Minibinder design against a Polaromonas steroid delta-isomerase

The target is a steroid delta-isomerase from a Polaromonas species, or possibly one domain of that enzyme. Its sequence: MPTFTSSEVVVQRQLDAYNAKNLNAWLATYADNAKQFELGGALLAQGHEAIRARTAPRFAEPNLQAILLKRVVMGNVVVDHEDVIRTFPEGPGRVELVCVYVVEEGKIQSASFSIGPQVLTPPG

The site combined a helical stretch from target E49 to A60, the loop after it, and a strand and loop from R86 to P92. Alanines and prolines offered nonpolar surface, bordered by arginines and glutamates.

The starting design was a 78-residue helical minibinder: SRAEYHRELALALAKTVGLNPDPELAALVRRYVRSKMKEMGESPEAFAIFDRLADEGVDSLTDDEIATIANLYHKLQR

Predicted complex (target, then binder):
């Protein structure tokens, strides 16, 4: 049987592509019919077309950077705790994020997100 | 300034929905954003502003219209 890329390697590849703002490389880590969810909640997007369309404007944002704070790997499940640098209408800031990835056959099959409150950088 | 941040966000959206090196992606993103705007119950005025952003770019908008786009972009986040 062919050996698939480990779950952690796939998720790290996804994060590296995100930080490089390389949409094609980022999307390639997702399975063709992958799903994105709010953690414990609604479906956000399904399939490459919807996932690409949802993510593309984010990659055009200035100052985008996802900083990995902690990772837990258990088999085909990877949980990333991140601090994401963003630009908000009120100004620059950060948001904490927990991402739960399920990897199968070397691709992210599902990604579930829990998004914390935005924290604005103080002026000056 | 707040206006500068609004413009930065409007530019980010404009780069993905306007005519650019990847018109297939631009069309896909435009359809996606309009679908979300419909789900959110956005006003006819917001749709017109977004369409003008997509067709003519950020320089076609007033500061108030740019603020509208910046806030729309924020609402489209997860």
């Amino acid at each position: 049987m062919p050996t698939f890329t480990s779950s952690e390697v796939v998720v790290q590849r996804q994060l590296d592509a995100y930080n490089a703002k390389n949409l094609n490389a980022w999307l390639a880590t997702y399975a063709d019919n992958a799903k994105q969810f709010e953690l414990g909640g609604a479906l956000l997007a399904q399939g490459h077309e919807a996932i690409r369309a949802r993510t593309a404007p984010r990659f055009a944002e200035p100052n985008l950077q996802a900083i990995l704070l902690k990772r837990v790997v258990m088999g085909n499940v990877v949980v990333d705790h991140e601090d994401v640098i963003r630009t908000f209408p009120e100004g620059p800031g950060r948001v904490e994020l927990v991402c739960v990835y399920v990897v199968e056959e070397g691709k992210i099959q599902s990604a579930s997100f829990s998004i914390g409150p935005q924290v604005l950088t103080p002026p000056g | 300034s707040r206006a500068e941040y609004h413009r930065e966000l409007a530019l980010a959206l404009a780069k993905t929905v306007g005519l650019n090196p990847d018109p297939e992606l631009a069309a896909l993103v435009r359809r996606y954003v309009r679908s979300k705007m419909k789900e959110m119950g956005e006003s006819p005025e917001a749709f017109a502003i977004f369409d003008r952003l997509a067709d003519e770019g950020v320089d076609s908008l007033t500061d108030d219209e740019i603020a509208t786009i910046a806030n729309l972009y924020h609402k489209l986040q997860r």

All structures and binding effects here were computed, and none was measured. A script chose the mutations, all in the binder, and each variant was made from and compared with the best design so far.

The first variant was Y32F+R78K. Binder Y32, in helix 2, lay against target A53 and R54, while the terminal R78 touched target R54, F113 and I115 and sat near the like charges of R54 and R58. The variant was predicted to be a much weaker binder. It could not be placed reliably on the target, leaving it unclear whether the lost hydroxyl or the changed basic group mattered.

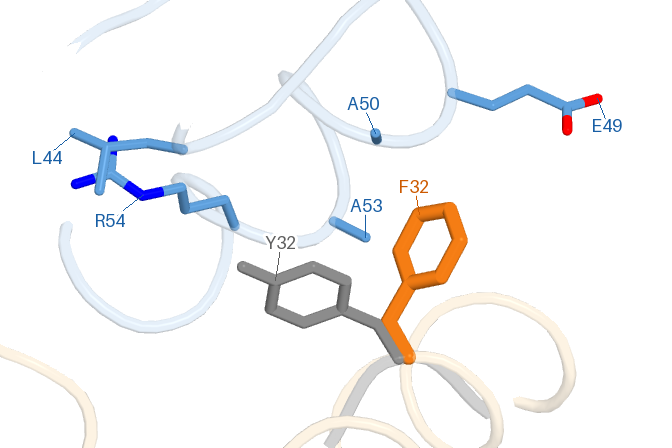
Y32F overlaid on the earlier pose near target A53 and R54, with the old side chain gray, the new one orange and target residues blue. Each close-up shows one of several predicted models, with close polar atoms joined by dashes; the text goes by what most predictions agree on, which may be fewer bonds.

A12G+L13V changed helix 1, where binder A12 touched target A60 and L13 touched P57. With these mutations, the binder was expected to bind far less avidly. No dependable pose emerged. Both replacements are smaller and less favorable in a helix, which may have loosened this patch.

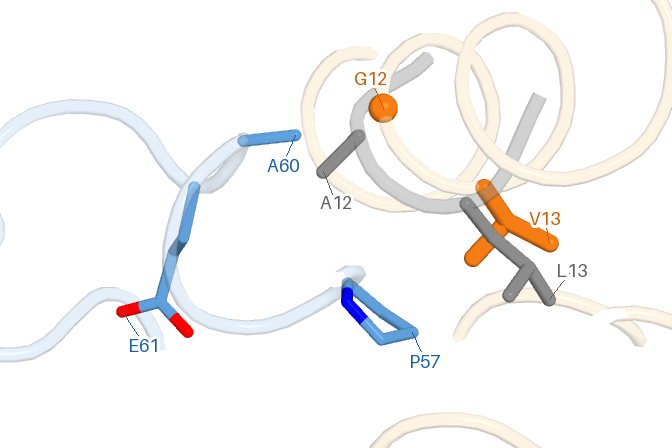
A12G+L13V overlaid on the earlier pose near target P57, A60 and E61.

Y32E+R78Q put an acid in place of the binder ring on target A53 and R54, and neutralized the arginine near target R54 and R58. The variant greatly reduced predicted binding, and its placement was uncertain. Both changes looked electrostatically sensible, but perhaps could not make up for lost side-chain packing.

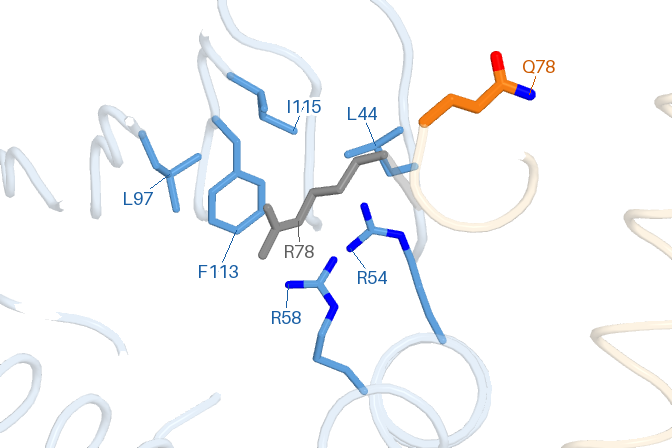
R78Q overlaid on the earlier pose near target R54, R58, F113 and I115.

L9N+R78E replaced the helix 1 leucine resting on target T87, F88 and P89, and reversed the binder's charge beside target R54 and R58. The computed effect on binding was a large reduction, with no trustworthy pose. Asparagine probably suited that largely nonpolar patch poorly, although its share of the loss was not isolated.

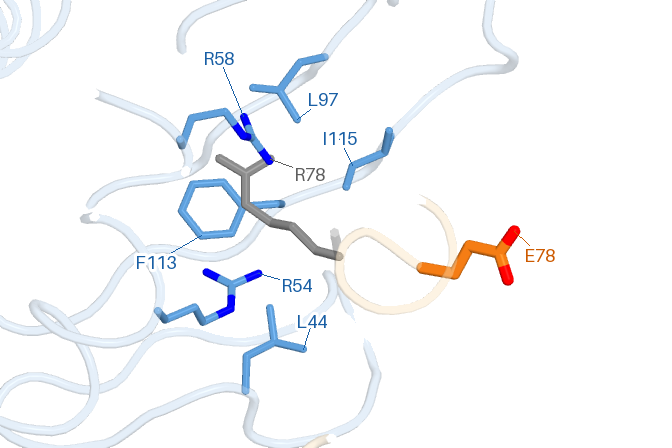
R78E overlaid on the earlier pose near target R54, R58, F113 and I115.

Y5F+K15S altered both ends of the helix 1 contact face, where binder Y5 covered target G91 and P92 and K15 touched A60. The predicted effect on affinity was strongly detrimental. The model settled on no clear arrangement. Serine may have cost both reach toward target A60 and helix stability.

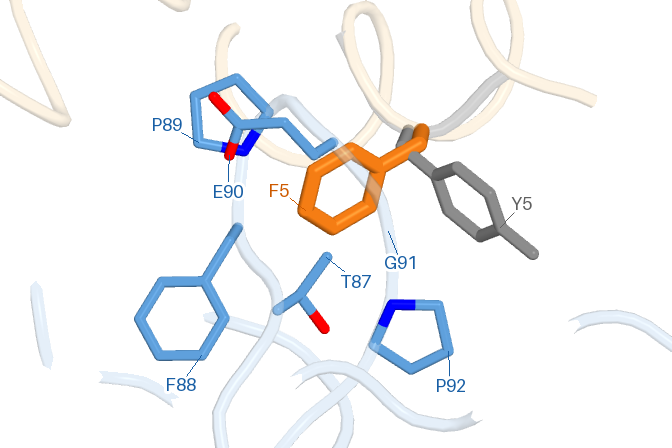
Y5F overlaid on the earlier pose near target G91 and P92.

Y5F+L25M paired the same change over target G91 and P92 with one in helix 2, where binder L25 touched target R52 and A56. The prediction flagged an affinity loss. F5 kept its contacts, while M25 touched only R52. Binder Y73 gained a hydrogen bond to the target P57 backbone, and binder Q77 lost its packing against R86. Y5F alone therefore seemed unlikely to explain the previous variant's uncertain pose.

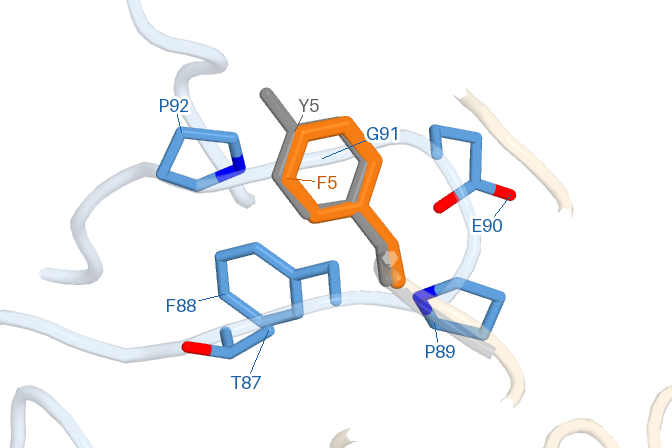
Y5F beside target G91 and P92.

A12L+T16I enlarged binder A12, on target A60, and made binder T16, on target A56 and P57, more hydrophobic. This variant was modelled as a much weaker binder and had no reliable pose. The helices may have been too close here for extra bulk, even against a nonpolar surface.

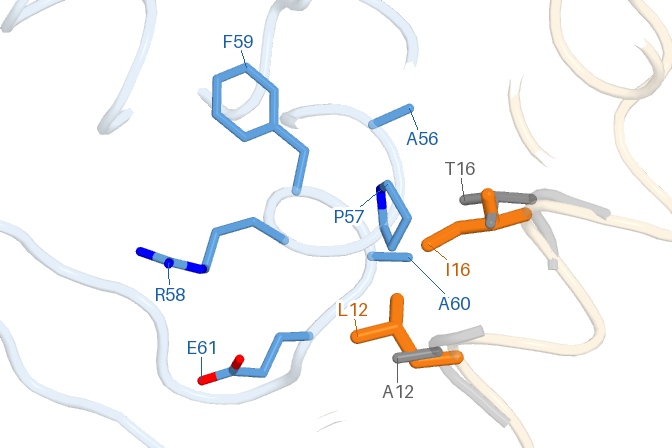
A12L+T16I overlaid on the earlier pose near target A56, P57 and A60.

R2N+R78I replaced binder R2, which grazed target P89 and E90, and R78, which lay on target R54, F113 and I115. The binder was then predicted to bind far less avidly, and its position was unresolved. Isoleucine might have suited F113 and I115, but this pairing showed no benefit.

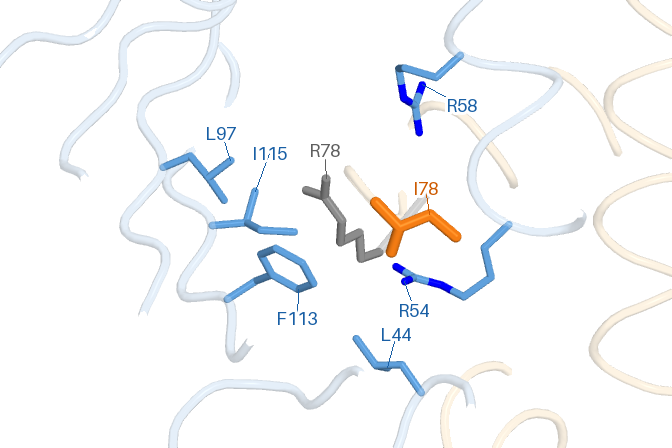
R78I near target R54, F113 and I115.

E8D+Q77M shortened the binder acid touching target P62 and replaced the helix 4 glutamine that hydrogen-bonded to target R58 and R86. The variant improved predicted binding and became the best design so far. D8 still touched P62. M77 lay against target P57 and R58, and its backbone hydrogen-bonded to R58 and R86. Methionine plausibly added nonpolar contact while the backbone satisfied the arginines, though E8D may also have contributed. Both mutations were carried forward.

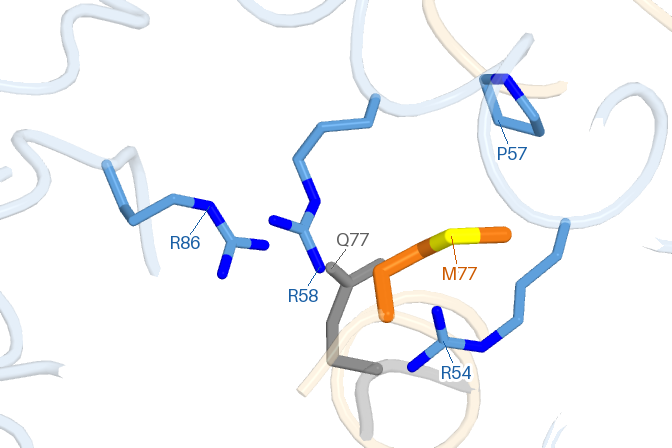
Q77M among target P57, R58 and R86.

A12W+M77F placed aromatic rings at binder A12, facing target A60, and M77, lying on target P57 and R58. The modelled effect on binding was a steep reduction, without a credible pose. Either ring could have crowded a spot that accommodated a small or flexible side chain.

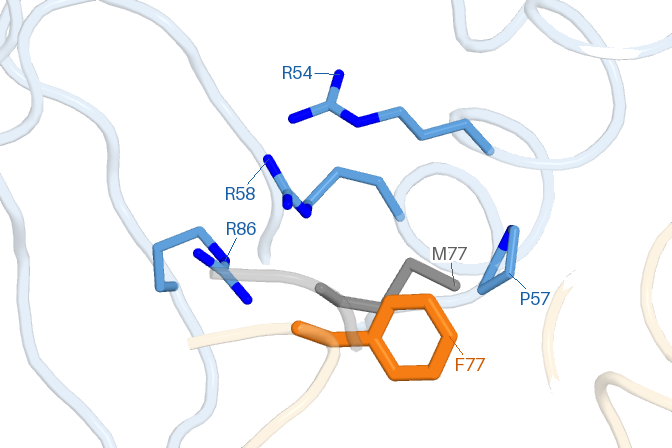
M77F near target P57, R58 and R86.

R2W+Y32N changed binder R2, now touching target E90, and Y32, still on target A53 and R54. The expected effect on affinity was severely detrimental. The complex could not be modelled with confidence. Asparagine would probably have covered less of the target helix than tyrosine, and the tryptophan's role was unknown.

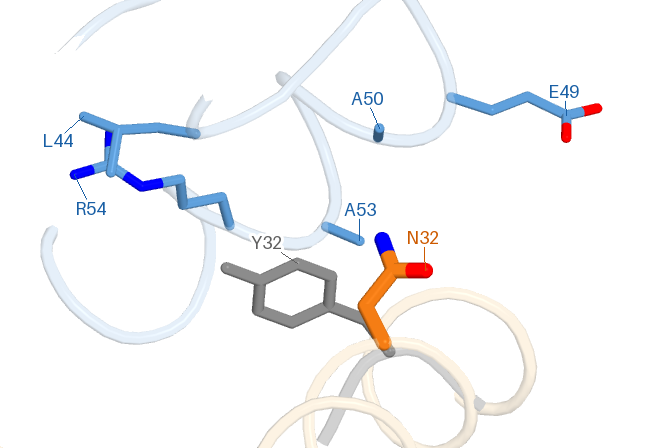
Y32N overlaid on the earlier pose near target A53 and R54.

L25Q+N71Y replaced binder L25, then touching target L23, R52 and A56, and N71, which only brushed target P89 from helix 4. The prediction pointed to an affinity gain, and both mutations were kept in the new best design so far. Y71 rested on target P89 and hydrogen-bonded to E90. Q25 touched only R52, and binder V29 lost contact with target P57. The tyrosine's combination of ring packing and a polar bond was the likelier source of the gain, although it was not tested alone.

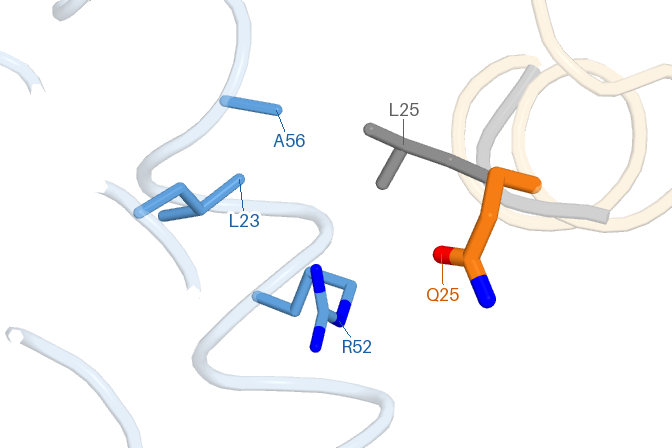
L25Q near target L23, R52 and A56.

Y32D+A70L changed the binder tyrosine on target A53 and R54 and enlarged a helix 4 alanine that skimmed target P89. The result was a much weaker predicted binder with no settled pose. Aspartate may have been a poor substitute for the ring despite the nearby arginine, or leucine may not have fitted.

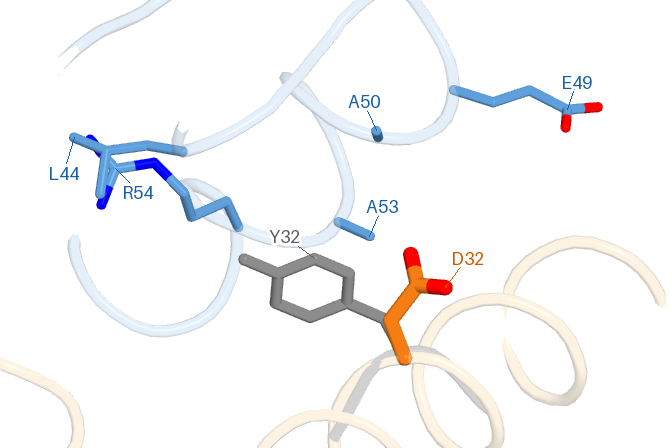
Y32D overlaid on the earlier pose near target A53 and R54.

L13F+L28F enlarged binder L13, on target P57, and L28, on target E49. The model suggested far less avid binding. F13 kept P57 and F28 spread across target E49, A50 and A53, while binder Y32 reached A50 and M77 reached R54. However, binder Y73 lost its packing on target E61, and M77 lost its packing on R58 and its backbone bond to R86. The added bulk apparently shifted the binder at the expense of helix 4.

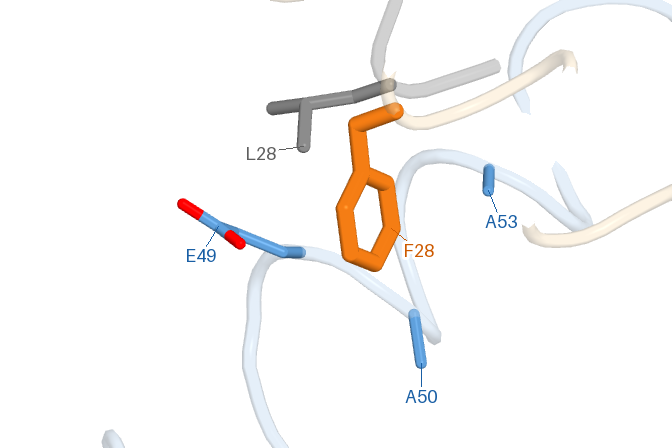
L28F beside target E49, A50 and A53.

Q25S+Y71S shrank binder Q25, on target R52, and Y71, which engaged target P89 and E90. The variant sharply reduced computed binding. S25 scarcely reached R52 and S71 made no steady target contact, although binder Y73 gained a hydrogen bond to the target P57 backbone. This supported a role for Y71, but the same two positions had again changed together.

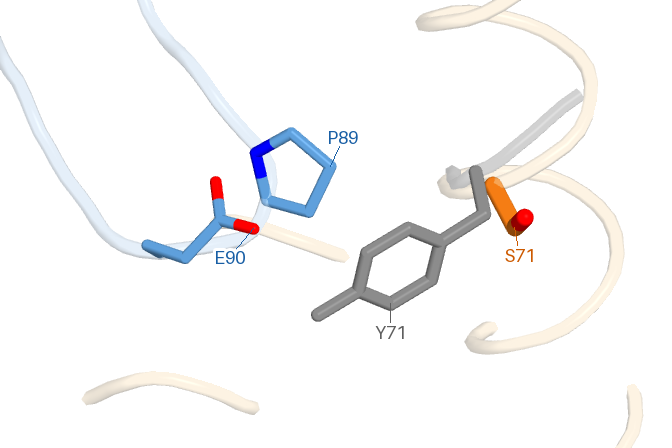
Y71S near target P89 and E90.

K15F+Y32E replaced binder K15, on target A60, and Y32, on target A53 and R54. The predicted effect on binding was a large reduction, and no pose was convincing. As with the earlier acids at position 32, a possible salt bridge to target R54 did not seem to compensate, though K15F could have shared the blame.

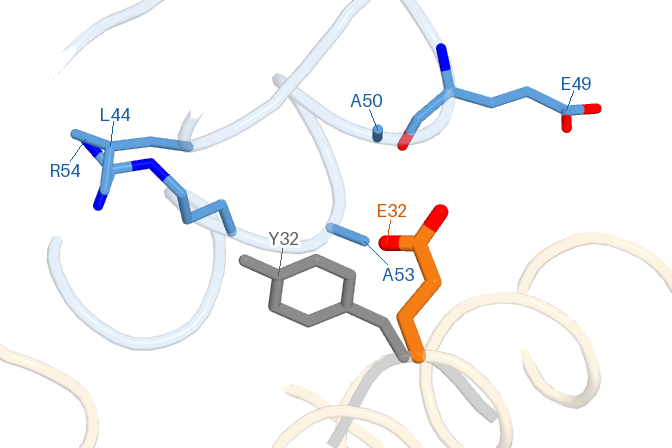
Y32E overlaid on the earlier pose near target A53 and R54.

R2M+K15Y changed binder R2, then at the fringe of target P89, and K15, on target A60. The modelled effect on affinity was detrimental. M2 made only glancing contact with P89 and E90, as did Y15 with A60, and binder Y73 again bonded to the target P57 backbone. Weaker contact with A60 was a possible cause, as was the removal of positive charge, but the contacts did not settle it.

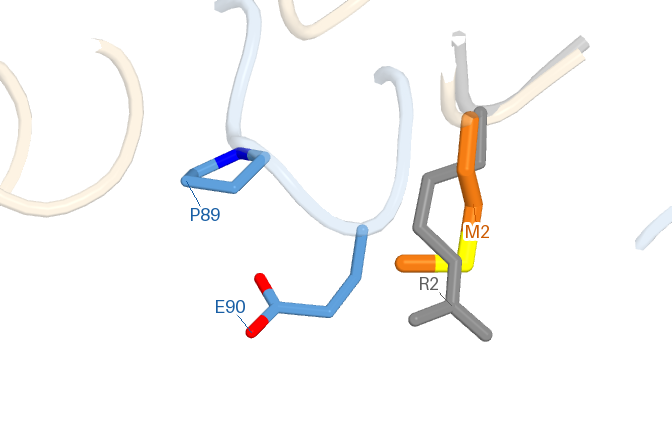
R2M near target P89 and E90.

Y32I+R78K replaced binder Y32, on target A53 and R54, and R78, whose backbone now hydrogen-bonded to target R58. The prediction flagged a large affinity loss. I32 kept A53 but lost R54, K78 only grazed target R54 and I115, and binder M77 lost its backbone bond to target R86. The changes seemed to loosen the hold on the target's arginines from both helix 2 and the chain end.

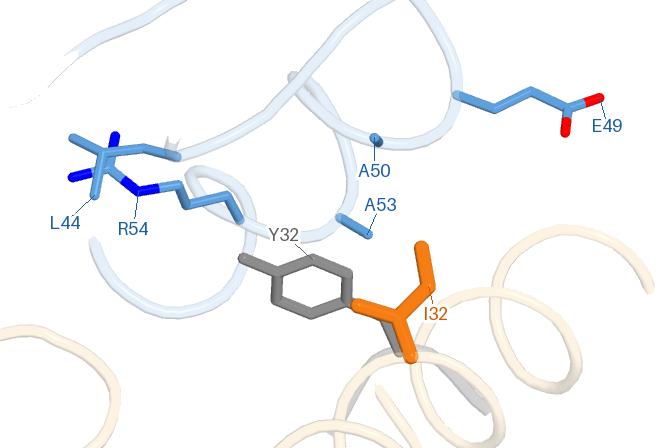
Y32I beside target A53 and R54.

The best design overall was E8D+L25Q+N71Y+Q77M, which had a confidently modelled interface and was predicted to bind far better than the start. Its sequence: SRAEYHRDLALALAKTVGLNPDPEQAALVRRYVRSKMKEMGESPEAFAIFDRLADEGVDSLTDDEIATIAYLYHKLMR

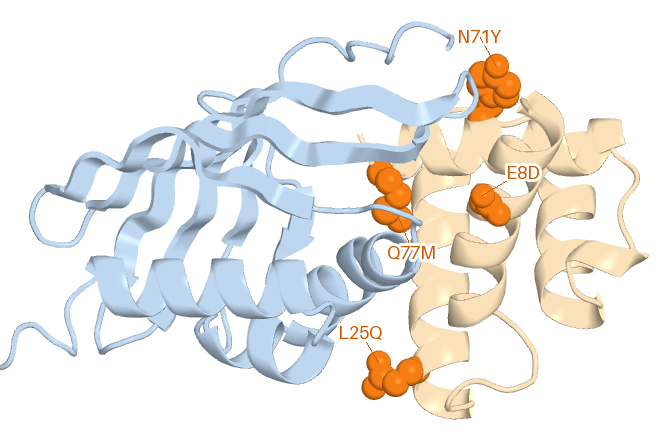
The final complex, with the target pale blue, the binder pale orange and the mutated side chains as orange spheres.

The predictions favored close nonpolar cover of two target patches. On the helix, binder A12 and K15 met target A60, T16 met A56 and P57, and L13, Y73 and a flexible M77 gathered around P57. Binder Y32 spanned target A53 and R54. On the T87 to P92 segment, binder L9 and the rings of Y5, H6, Y71 and H74 supplied the cover. Hydrogen bonds bordered these patches, from binder H6 to the target P89 backbone, Y71 to E90, Y73 to E61, and the backbone at the binder's end to R58 and R86. Polar D8 and Q25 were compatible with the edges.

The predictions argued against replacing binder Y32 or R78, even with similar residues or with acids aimed at the target's arginines. They also disfavored variants that resized A12 or L13, replaced K15, made L9 polar, shrank Y71, or put phenylalanine at 28 or 77. Because every variant changed two residues, these preferences remain inferences. Overall, the target appeared to want snug side chains of moderate size against its helix, aromatic rings against its P89 loop, and a binder chain end left in place beside R58 and R86.